# Fitting an antibody Fv to a DUF5615 domain-containing protein

The site on this DUF5615 domain-containing protein mixes hydrophobic side chains with amides, exposed backbone groups and charges of both signs. A binder must cover the nonpolar surface while replacing the hydrogen bonds that buried polar groups lose to water. All structures and binding outcomes here are computed, not measured.

Target sequence: MLLDEDSQAKYLVNLLQAAGHDVVTVNLVGLMNRPDSVVLDYARQDQRVLLTRNCDDFHELHQTNPIHSGILAVYQNSDVAKNMSYQLIVKAIANLEAAEYKLNNQFVILNQWNY

Starting design: VH: EVQLQQSGPELVQPGASVKISCKTSGYDFDKNAIHWVKQSHGKSLEWIGGIDNSTEVTSYKQSFKDKATLTVDKSSSTAYMELNSLTSEDSAVYYCATGSFKYWGQGTLVTVSA VL: DILLTQSPAILSVSPGERVSFSCRASQSISNFLHWFQQRINGSPRLLIEYASTLGSGIPSRFSGSGSGTDFTLTINSVESEDIADYYCQQFRRLPFTFGSGTKLEIK

Structure prediction before any mutation:
């Protein structure tokens, strides 16, 4: 799983790793301050699912070229109290896995999987 | 001005441990990573591992997983690499570098006496 | 792991000559390749990022080309200060790897 700059939090990473995910960050691979298209291309070639809060930009990239290993988008609310917690993000991913949802070539709104 | 200042040279005995520091300044440490690179005398560069300074996510080359431990101290903008169970094969210059490899420390010579 | 093969091991040229350094990857790395210069007793210096983008403060006589598996660093007119070792490095996939280097000597 590749986390973009907007999704990089120590607590989120710890929760993802505890759930058994292999986590790589854009800081670790030197892609900070690069265009989102470069970040998505890196994820494509490394066959990694991309977790992002930069939903509109990656949605546009997905519509232009939908071939990738999956994009998990976390939409933010103007009311911060309604934003997904880090634990709910991990739970939504677990719900996708339990449903055996195929992430290939999909732009998935994680907020809809928080049940 | 971006600077990476490494700790001074180390002369150590086999079986010892050493902890090399890499103190940074001039950029946002929390939005970057530190990579560590080994260079034995007269030889090529070898990537040891890296650490995301914000999340502390690490990755290691397989041959260094039991040799090196990477940590950071965000409050002092300093990265550390600890090398354990040293042998003569660990004698080298060790570099730290930023996540894009644009900025490098001056290197730290580690000499493991026979 | 992605192997980077640099050739030749040593280049010996006269000042003002054009010289090219070769780096070949064992699998496609797209343009996720850096070139470094290392002078004697110095730290590596980033010359070219992303295969072809000139690094900050690097003289324009340096250039990079290639994509996929075959990459070239070029100095269009070698100067005496260019005596150094030159390394390619891939960052497409962890673990990151370096080539074995090419030493540039001036006749």
């Amino acid at each position: 799983m590749l986390l973009d700059e907007d999704s990089q939090a120590k607590y989120l990473v710890n929760l993802l790793q505890a759930a058994g995910h292999d986590v790589v960050t854009v800081n670790l691979v030197g892609l900070m301050n690069r265009p989102d298209s470069v970040v998505l291309d890196y994820a494509r070639q490394d066959q990694r699912v991309l977790l992002t809060r930069n939903c509109d930009d990656f949605h546009e990239l997905h519509q232009t070229n939908p071939i990738h290993s999956g994009i998990l988008a976390v939409y933010q609310n103007s009311d911060v109290a309604k934003n997904m917690s880090y634990q709910l993000i991990v739970k939504a991913i677990a719900n996708l896995e339990a449903a055996e949802y195929k992430l290939n070539n999909q732009f998935v709104i994680l907020n809809q999987w928080n049940y | 001005e971006v600077q990476l200042q490494q700790s001074g040279p180390e002369l150590v005995q086999p079986g010892a441990s050493v902890k090399i520091s890499c103190k940074t300044s001039g950029y946002d440490f929390d939005k970057n990573a530190i990579h560590w690179v080994k260079q034995s005398h007269g030889k090529s560069l070898e990537w040891i591992g890296g650490i995301d300074n914000s999340t502390e996510v690490t990755s290691y080359k397989q041959s260094f997983k039991d040799k090196a431990t990477l940590t950071v101290d965000k409050s002092s903008s300093t990265a550390y690499m600890e090398l354990n169970s040293l042998t003569s094969e660990d004698s080298a210059v060790y570099y730290c570098a930023t996540g894009s490899f644009k900025y490098w420390g001056q290197g730290t010579l580690v000499t493991v006496s026979a | 792991d992605i192997l980077l093969t640099q050739s030749p091991a040593i280049l010996s040229v006269s000042p003002g000559e054009r010289v090219s350094f070769s780096c070949r990857a064992s699998q496609s790395i797209s343009n996720f390749l850096h070139w470094f210069q290392q002078r004697i007793n110095g730290s590596p210096r980033l010359l070219i990022e992303y295969a072809s983008t000139l690094g900050s403060g690097i003289p324009s006589r340096f250039s990079g080309s290639g994509s996929g598996t075959d990459f070239t660093l070029t100095i269009n007119s070698v100067e005496s200060e260019d005596i150094a070792d030159y390394y390619c490095q891939q960052f497409r996939r962890l673990p990151f790897t370096f080539g074995s280097g090419t030493k540039l000597e001036i006749k």

Numbering is sequential along each chain, and binder residues are marked VH or VL. Initially, VH CDR-H2 lies against target K10, V13, T25 and N27, while VL CDR-L3 meets target V29, Y42, Q45 and D46. Each step modifies the best design so far and is compared with it.

## Step 1

VH G99->R + VL S30->G + VL F32->Y makes the binder's predicted binding far worse. No reliable complex emerges. VH G99 lies close to target N27, G30 and M32, where arginine may lack room, but any of the substitutions could be responsible.

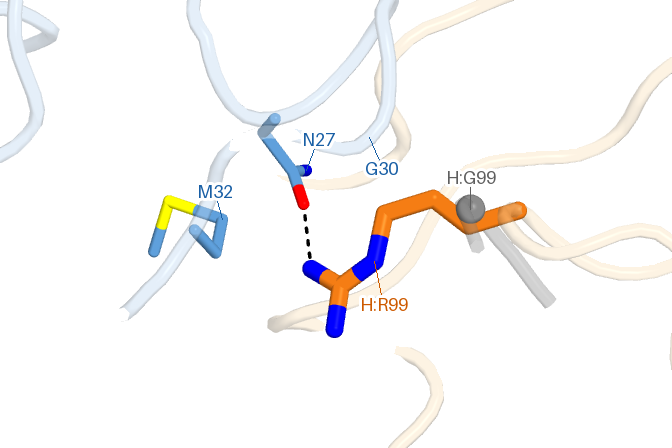
VH G99->R beside target N27, G30 and M32, with the old side chain gray, the new one orange and target residues blue. The close-ups each come from a single predicted structure, whose polar contacts are dashed; the text counts only contacts that most of the models share.

## Step 2

Where VH T55->S + VH G99->S is made, predicted affinity is roughly preserved. Without its methyl group, VH residue 55 keeps target V13 but loses Q8, A9 and K10. VH S99 adds a hydrogen bond to the target N27 backbone, perhaps compensating. Neither substitution is carried forward.

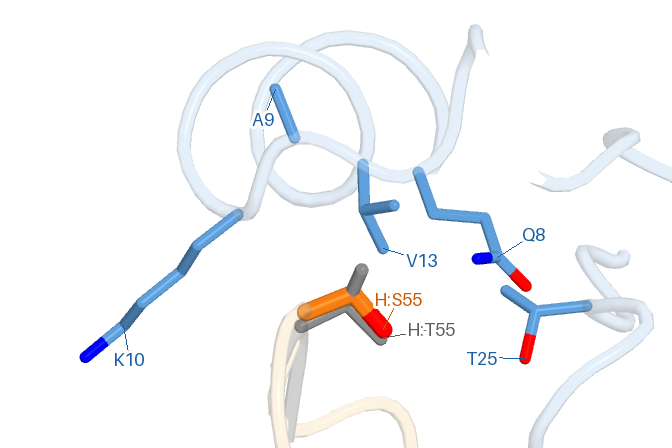
VH T55->S with target Q8, A9, K10, V13 and T25.

## Step 3

Modelled binding after VH D52->N + VL F32->D + VL R92->H is far worse than that of the best design so far. The variant cannot be placed with confidence. All three original residues make contacts: VH D52 hydrogen-bonds to target T25 and N27, VL F32 rests against target Y42, and VL R92 engages target Y42 and Q45.

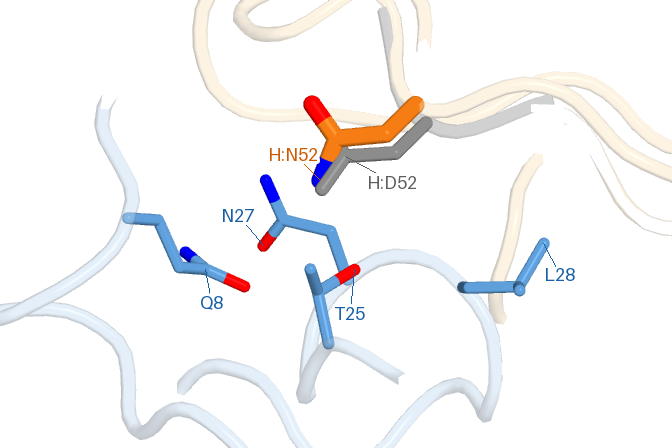
VH D52->N, overlaid on the earlier pose, with target Q8, T25, N27 and L28.

## Step 4

Following VH G50->D + VL S30->I, the complex is predicted to be far less stable, and its geometry is uncertain. VH G50 grazes target L28, and VL S30 grazes target Q45. Burying a carboxylate beside leucine is one plausible cost.

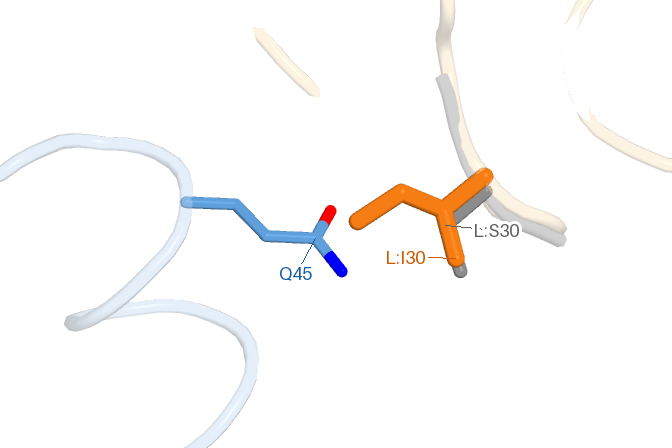
VL S30->I, overlaid on the earlier pose, with target Q45.

## Step 5

Carrying VH D52->N + VH T55->Y, the binder is expected to attach far less firmly. No dependable binding mode is found. Asparagine removes a charge and alters the group that hydrogen-bonds to target T25 and N27, while tyrosine may be too large for threonine's place against target K10 and V13.

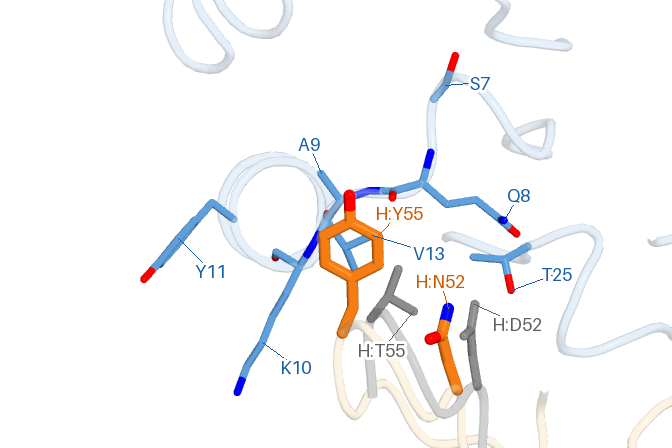
VH T55->Y + VH D52->N, overlaid on the earlier pose, with target S7, Q8, A9, K10, Y11, V13 and T25.

## Step 6

VH A33->P + VH S54->W + VL Y50->F makes computed binding far worse and leaves the new contacts unknown. Proline constrains the backbone near target L28, tryptophan adds bulk near target K10, and the VL ring against target R34 loses its hydroxyl. These effects cannot be separated.

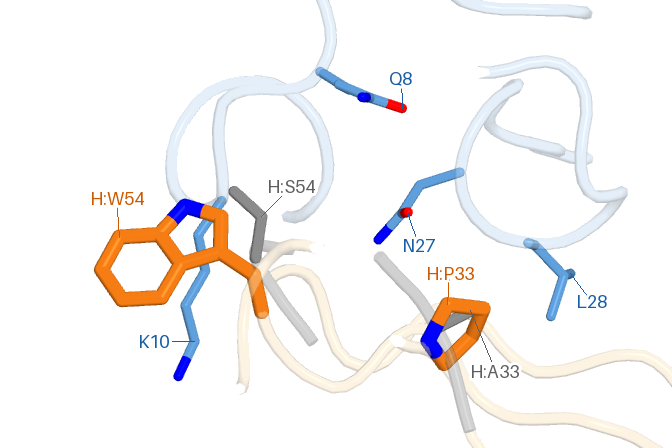
VH A33->P + VH S54->W near target Q8, K10, N27 and L28.

## Step 7

Where VH D52->E + VL R93->E is made, predicted affinity falls sharply, with no trustworthy structure to inspect. VL R93 forms a salt bridge with target D46, so glutamate there probably brings repulsion. Lengthening VH D52 may also misplace the carboxylate relative to target T25 and N27.

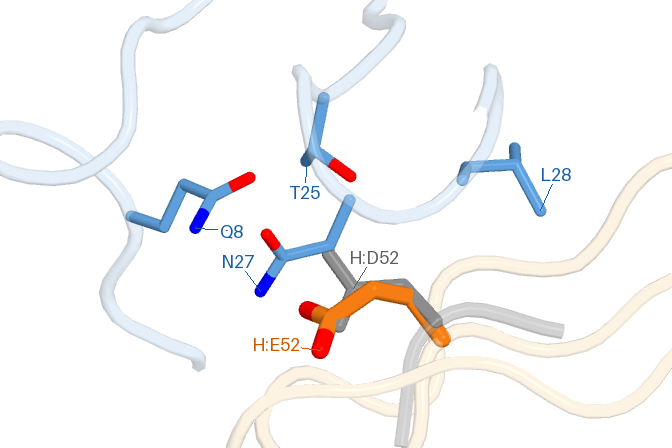
VH D52->E beside target Q8, T25, N27 and L28.

## Step 8

Predicted binding after VH V57->L + VL F91->V is better than that of the best design so far, still the starting Fv. VH V57 touches target V13 and T25, whereas the longer leucine reaches V13, V23, V24 and L28, a hydrophobic patch well suited to it.

VL residue 91 loses its backbone hydrogen bond to target Y42, and VL L94 leaves target V24, while VL Y50 gains a hydrogen bond to the target G30 backbone. The added packing may outweigh the losses. Both substitutions are carried forward.

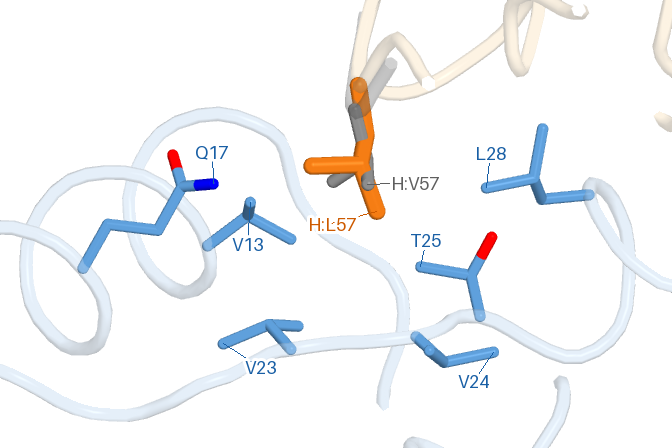
VH V57->L among target V13, Q17, V23, V24, T25 and L28.

## Step 9

Following VH S54->G + VH T55->S + VL V91->F, the modelled complex is more stable. The restored VL F91 packs against target Y42 and regains its backbone hydrogen bond. VL S30 and F32 now meet target Q45, although VL Y50 loses its new bond.

VH G54 only brushes target K10, and VH S55 retains target K10 and V13 while releasing Q8 and A9. Either the returning ring or the trimmed loop could explain the gain. All three substitutions are kept.

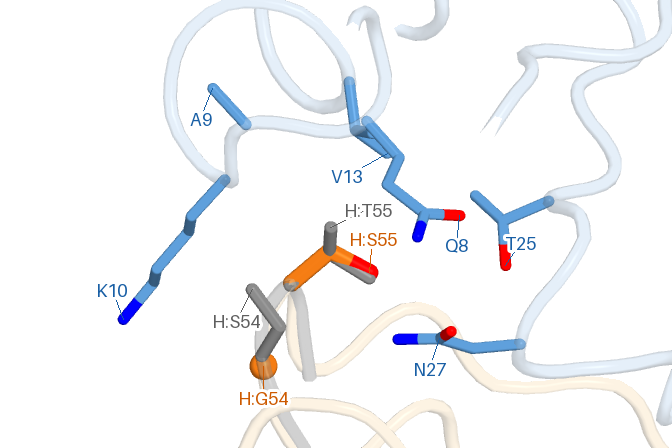
VH T55->S + VH S54->G with target Q8, A9, K10, V13, T25 and N27.

## Step 10

Carrying VH G50->D + VH E56->K, the binder is predicted to attach far less firmly, in no well-defined orientation. VH E56 pairs with target K10, so lysine would replace a salt bridge with like charges. Aspartate at VH 50 again accompanies a large loss, as in step 4.

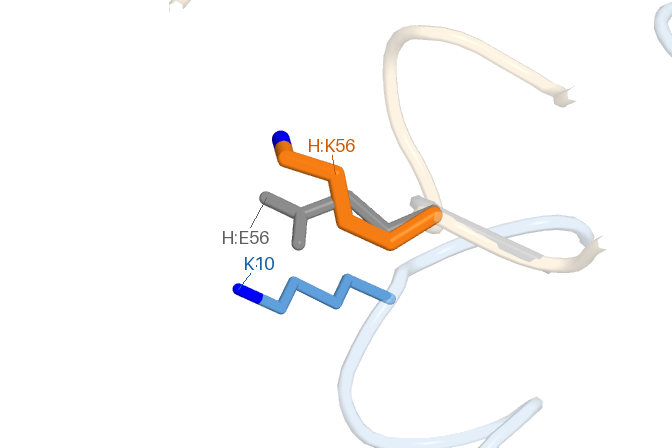
VH E56->K beside target K10.

## Step 11

VH N32->S + VL L94->I makes predicted binding worse. VH residue 32 stays at the fringe of target N27 and M32. VL residue 94 exchanges its contact with target V29 for one with L28, suggesting that the branching of this side chain matters.

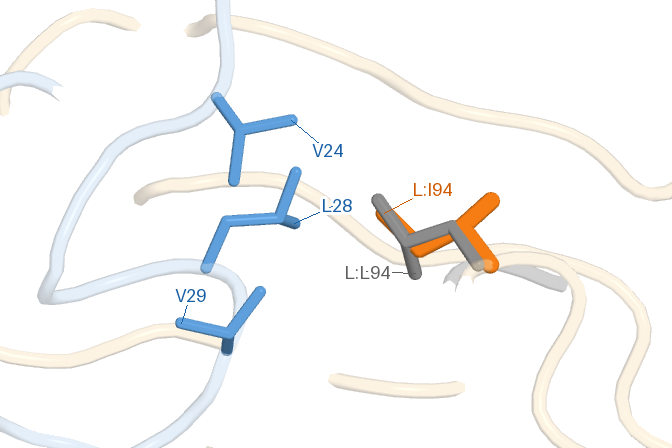
VL L94->I with target V24, L28 and V29.

## Step 12

Where VH S55->I + VL R93->Y is made, computed affinity drops steeply. Tyrosine lies against target Q45 and D46 and hydrogen-bonds to the Q45 backbone, but the salt bridge to D46 disappears. VL S30 also gains a bond to target Q45.

Isoleucine adds contact with target A9, yet VH D52 loses its bond to target N27, and VH L57 loses target V23 and L28. Bulk at VH 55 may displace its neighbours.

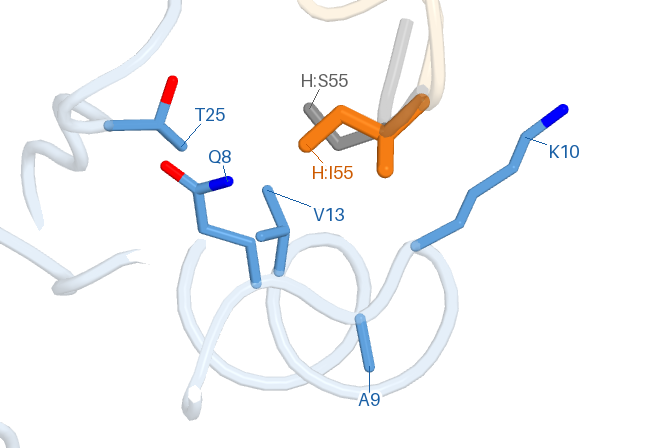
VH S55->I with target Q8, A9, K10, V13 and T25.

## Step 13

Modelled binding after VH A33->G + VL R92->I is better than that of the best design so far. Isoleucine keeps the backbone hydrogen bond to target Y42, gives up arginine's bond to target Q45, and extends packing from Q45 to Y42 and D46. Even polar residues offer carbon surfaces to cover.

VH G33 withdraws from target L28, which now packs against VH D52 and S59 instead of VH H35. VL S28 gains a backbone hydrogen bond to target Q45. Either substitution may drive the improvement, and both are carried forward.

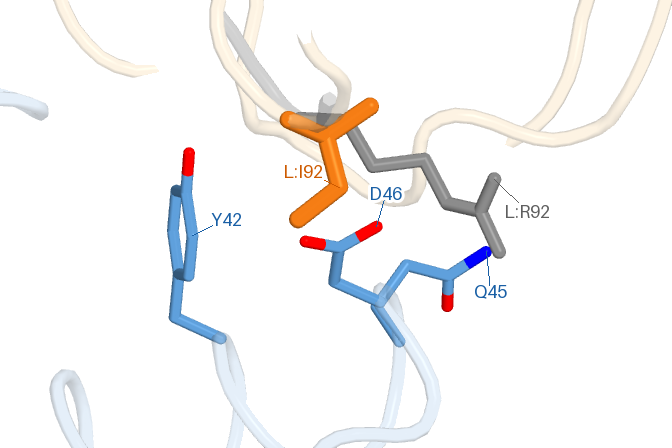
VL R92->I beside target Y42, Q45 and D46.

## Step 14

Following VL I29->V + VL I92->Q + VL R93->S, the predicted complex is about equally stable. Glutamine keeps the backbone bond to target Y42 but packs only against Q45. Serine replaces the salt bridge to target D46 with a hydrogen bond, which may suffice. VL V29 makes no lasting contact, VL S28 loses its bond, and VL Y50 reaches target L31. The variant is not kept.

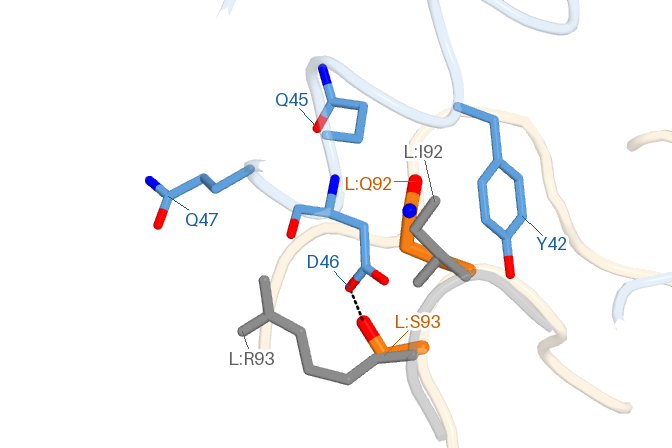
VL I92->Q + VL R93->S with target Y42, Q45, D46 and Q47.

## Step 15

Carrying VL S28->N + VL F32->L, the binder is expected to attach far less firmly. VL N28 loses the backbone bond to target Q45. Phenylalanine spans target D41, Y42 and Q45, whereas leucine reaches only Y42. VL F91 and I92 also stop packing against that tyrosine, so the VL F32 ring may organize the cluster.

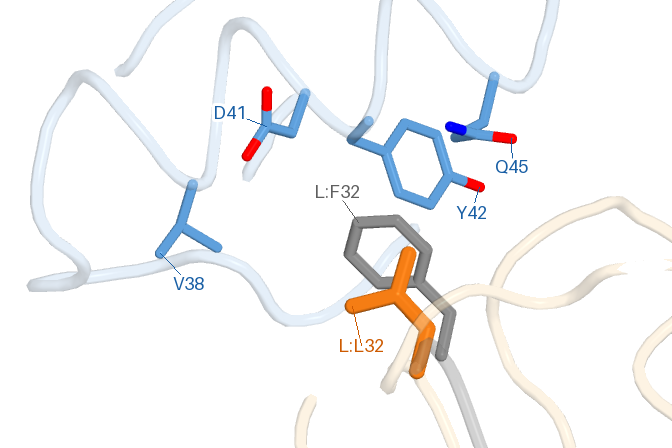
VL F32->L with target V38, D41, Y42 and Q45.

## Step 16

VH L57->M + VH G99->R makes modelled binding far worse, and no convincing complex forms. Flexible methionine may fit the patch around target V13 and L28 less well than leucine. However, arginine at VH 99 also appears in step 1, making it a likely contributor.

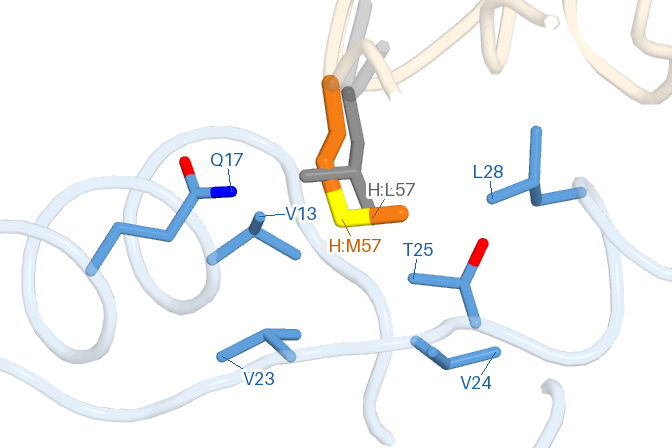
VH L57->M among target V13, Q17, V23, V24, T25 and L28.

## Step 17

Where VH S55->G + VH S100->G + VL F32->L is made, predicted affinity falls greatly and the arrangement is unresolved. The glycines may loosen loops beside target K10 and V13 and near target G30 and M32. As in step 15, an aromatic partner of target Y42 is removed.

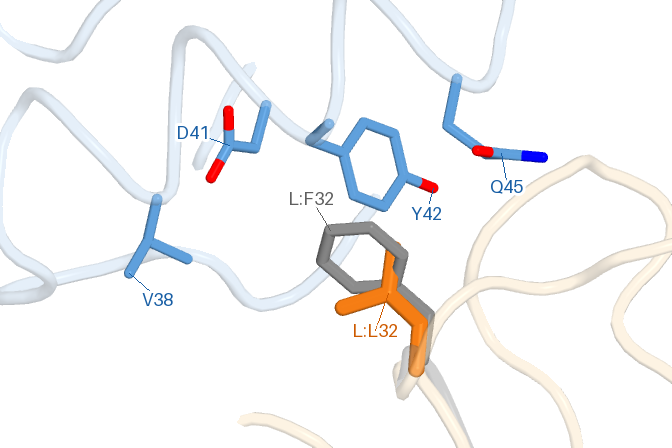
VL F32->L, overlaid on the earlier pose, with target V38, D41, Y42 and Q45.

## Step 18

Computed binding after VH N32->D + VL I29->G is on par with that of the best design so far. Aspartate turns a glancing contact with target M32 into packing, while glycine loses a marginal contact with target Q45. That glutamine loses its hydrogen bond to VL S28 but gains one from VL R93, apparently an even exchange. Neither substitution is kept.

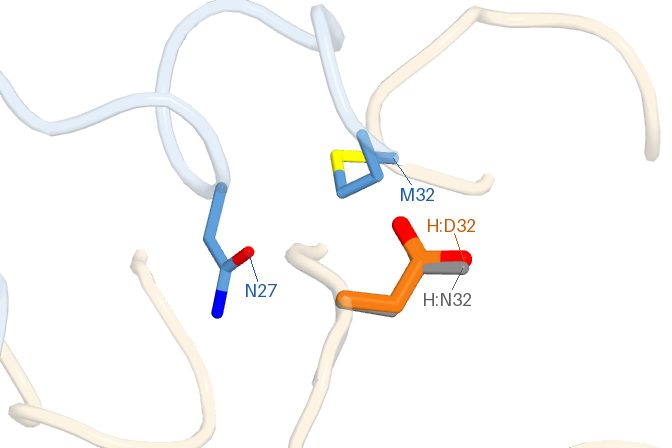
VH N32->D beside target N27 and M32.

## The resulting design

The best design overall comes from step 13 and is predicted, with a confident interface, to bind far better than the start. It carries VH A33->G + VH S54->G + VH T55->S + VH V57->L + VL R92->I.

Final design: VH: EVQLQQSGPELVQPGASVKISCKTSGYDFDKNGIHWVKQSHGKSLEWIGGIDNGSELTSYKQSFKDKATLTVDKSSSTAYMELNSLTSEDSAVYYCATGSFKYWGQGTLVTVSA VL: DILLTQSPAILSVSPGERVSFSCRASQSISNFLHWFQQRINGSPRLLIEYASTLGSGIPSRFSGSGSGTDFTLTINSVESEDIADYYCQQFIRLPFTFGSGTKLEIK

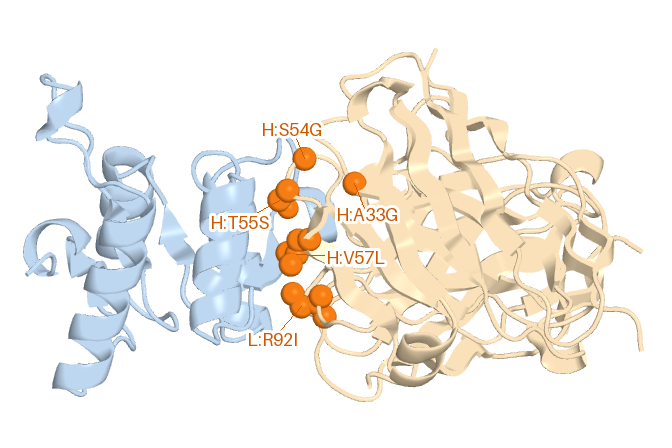
The final complex, with the target pale blue, the binder pale orange and side chains that differ from the start as orange spheres.

## What this target wants from a binder

Because substitutions come in groups, single-position preferences are inferences. In VH, the predictions favor leucine at 57 for the hydrophobic patch of target V13, V23, V24 and L28. Around it, VH D52 hydrogen-bonds to target T25 and N27, VH H35 bonds to the target L28 backbone, and VH E56 pairs with target K10. Small residues suit VH 33, 50, 54, 55 and 99.

In VL, they favor phenylalanines at 32 and 91 around target Y42, with VL I92 alongside, although glutamine appears tolerated there. VL 93 should offer target D46 a salt bridge or hydrogen bond, and VL L94 and F96 are best retained near target V29.

The predictions disfavor bulky or charged replacements at the small VH positions, changes to VH D52, loss of the VL F32 ring, and like charges facing target K10 or D46.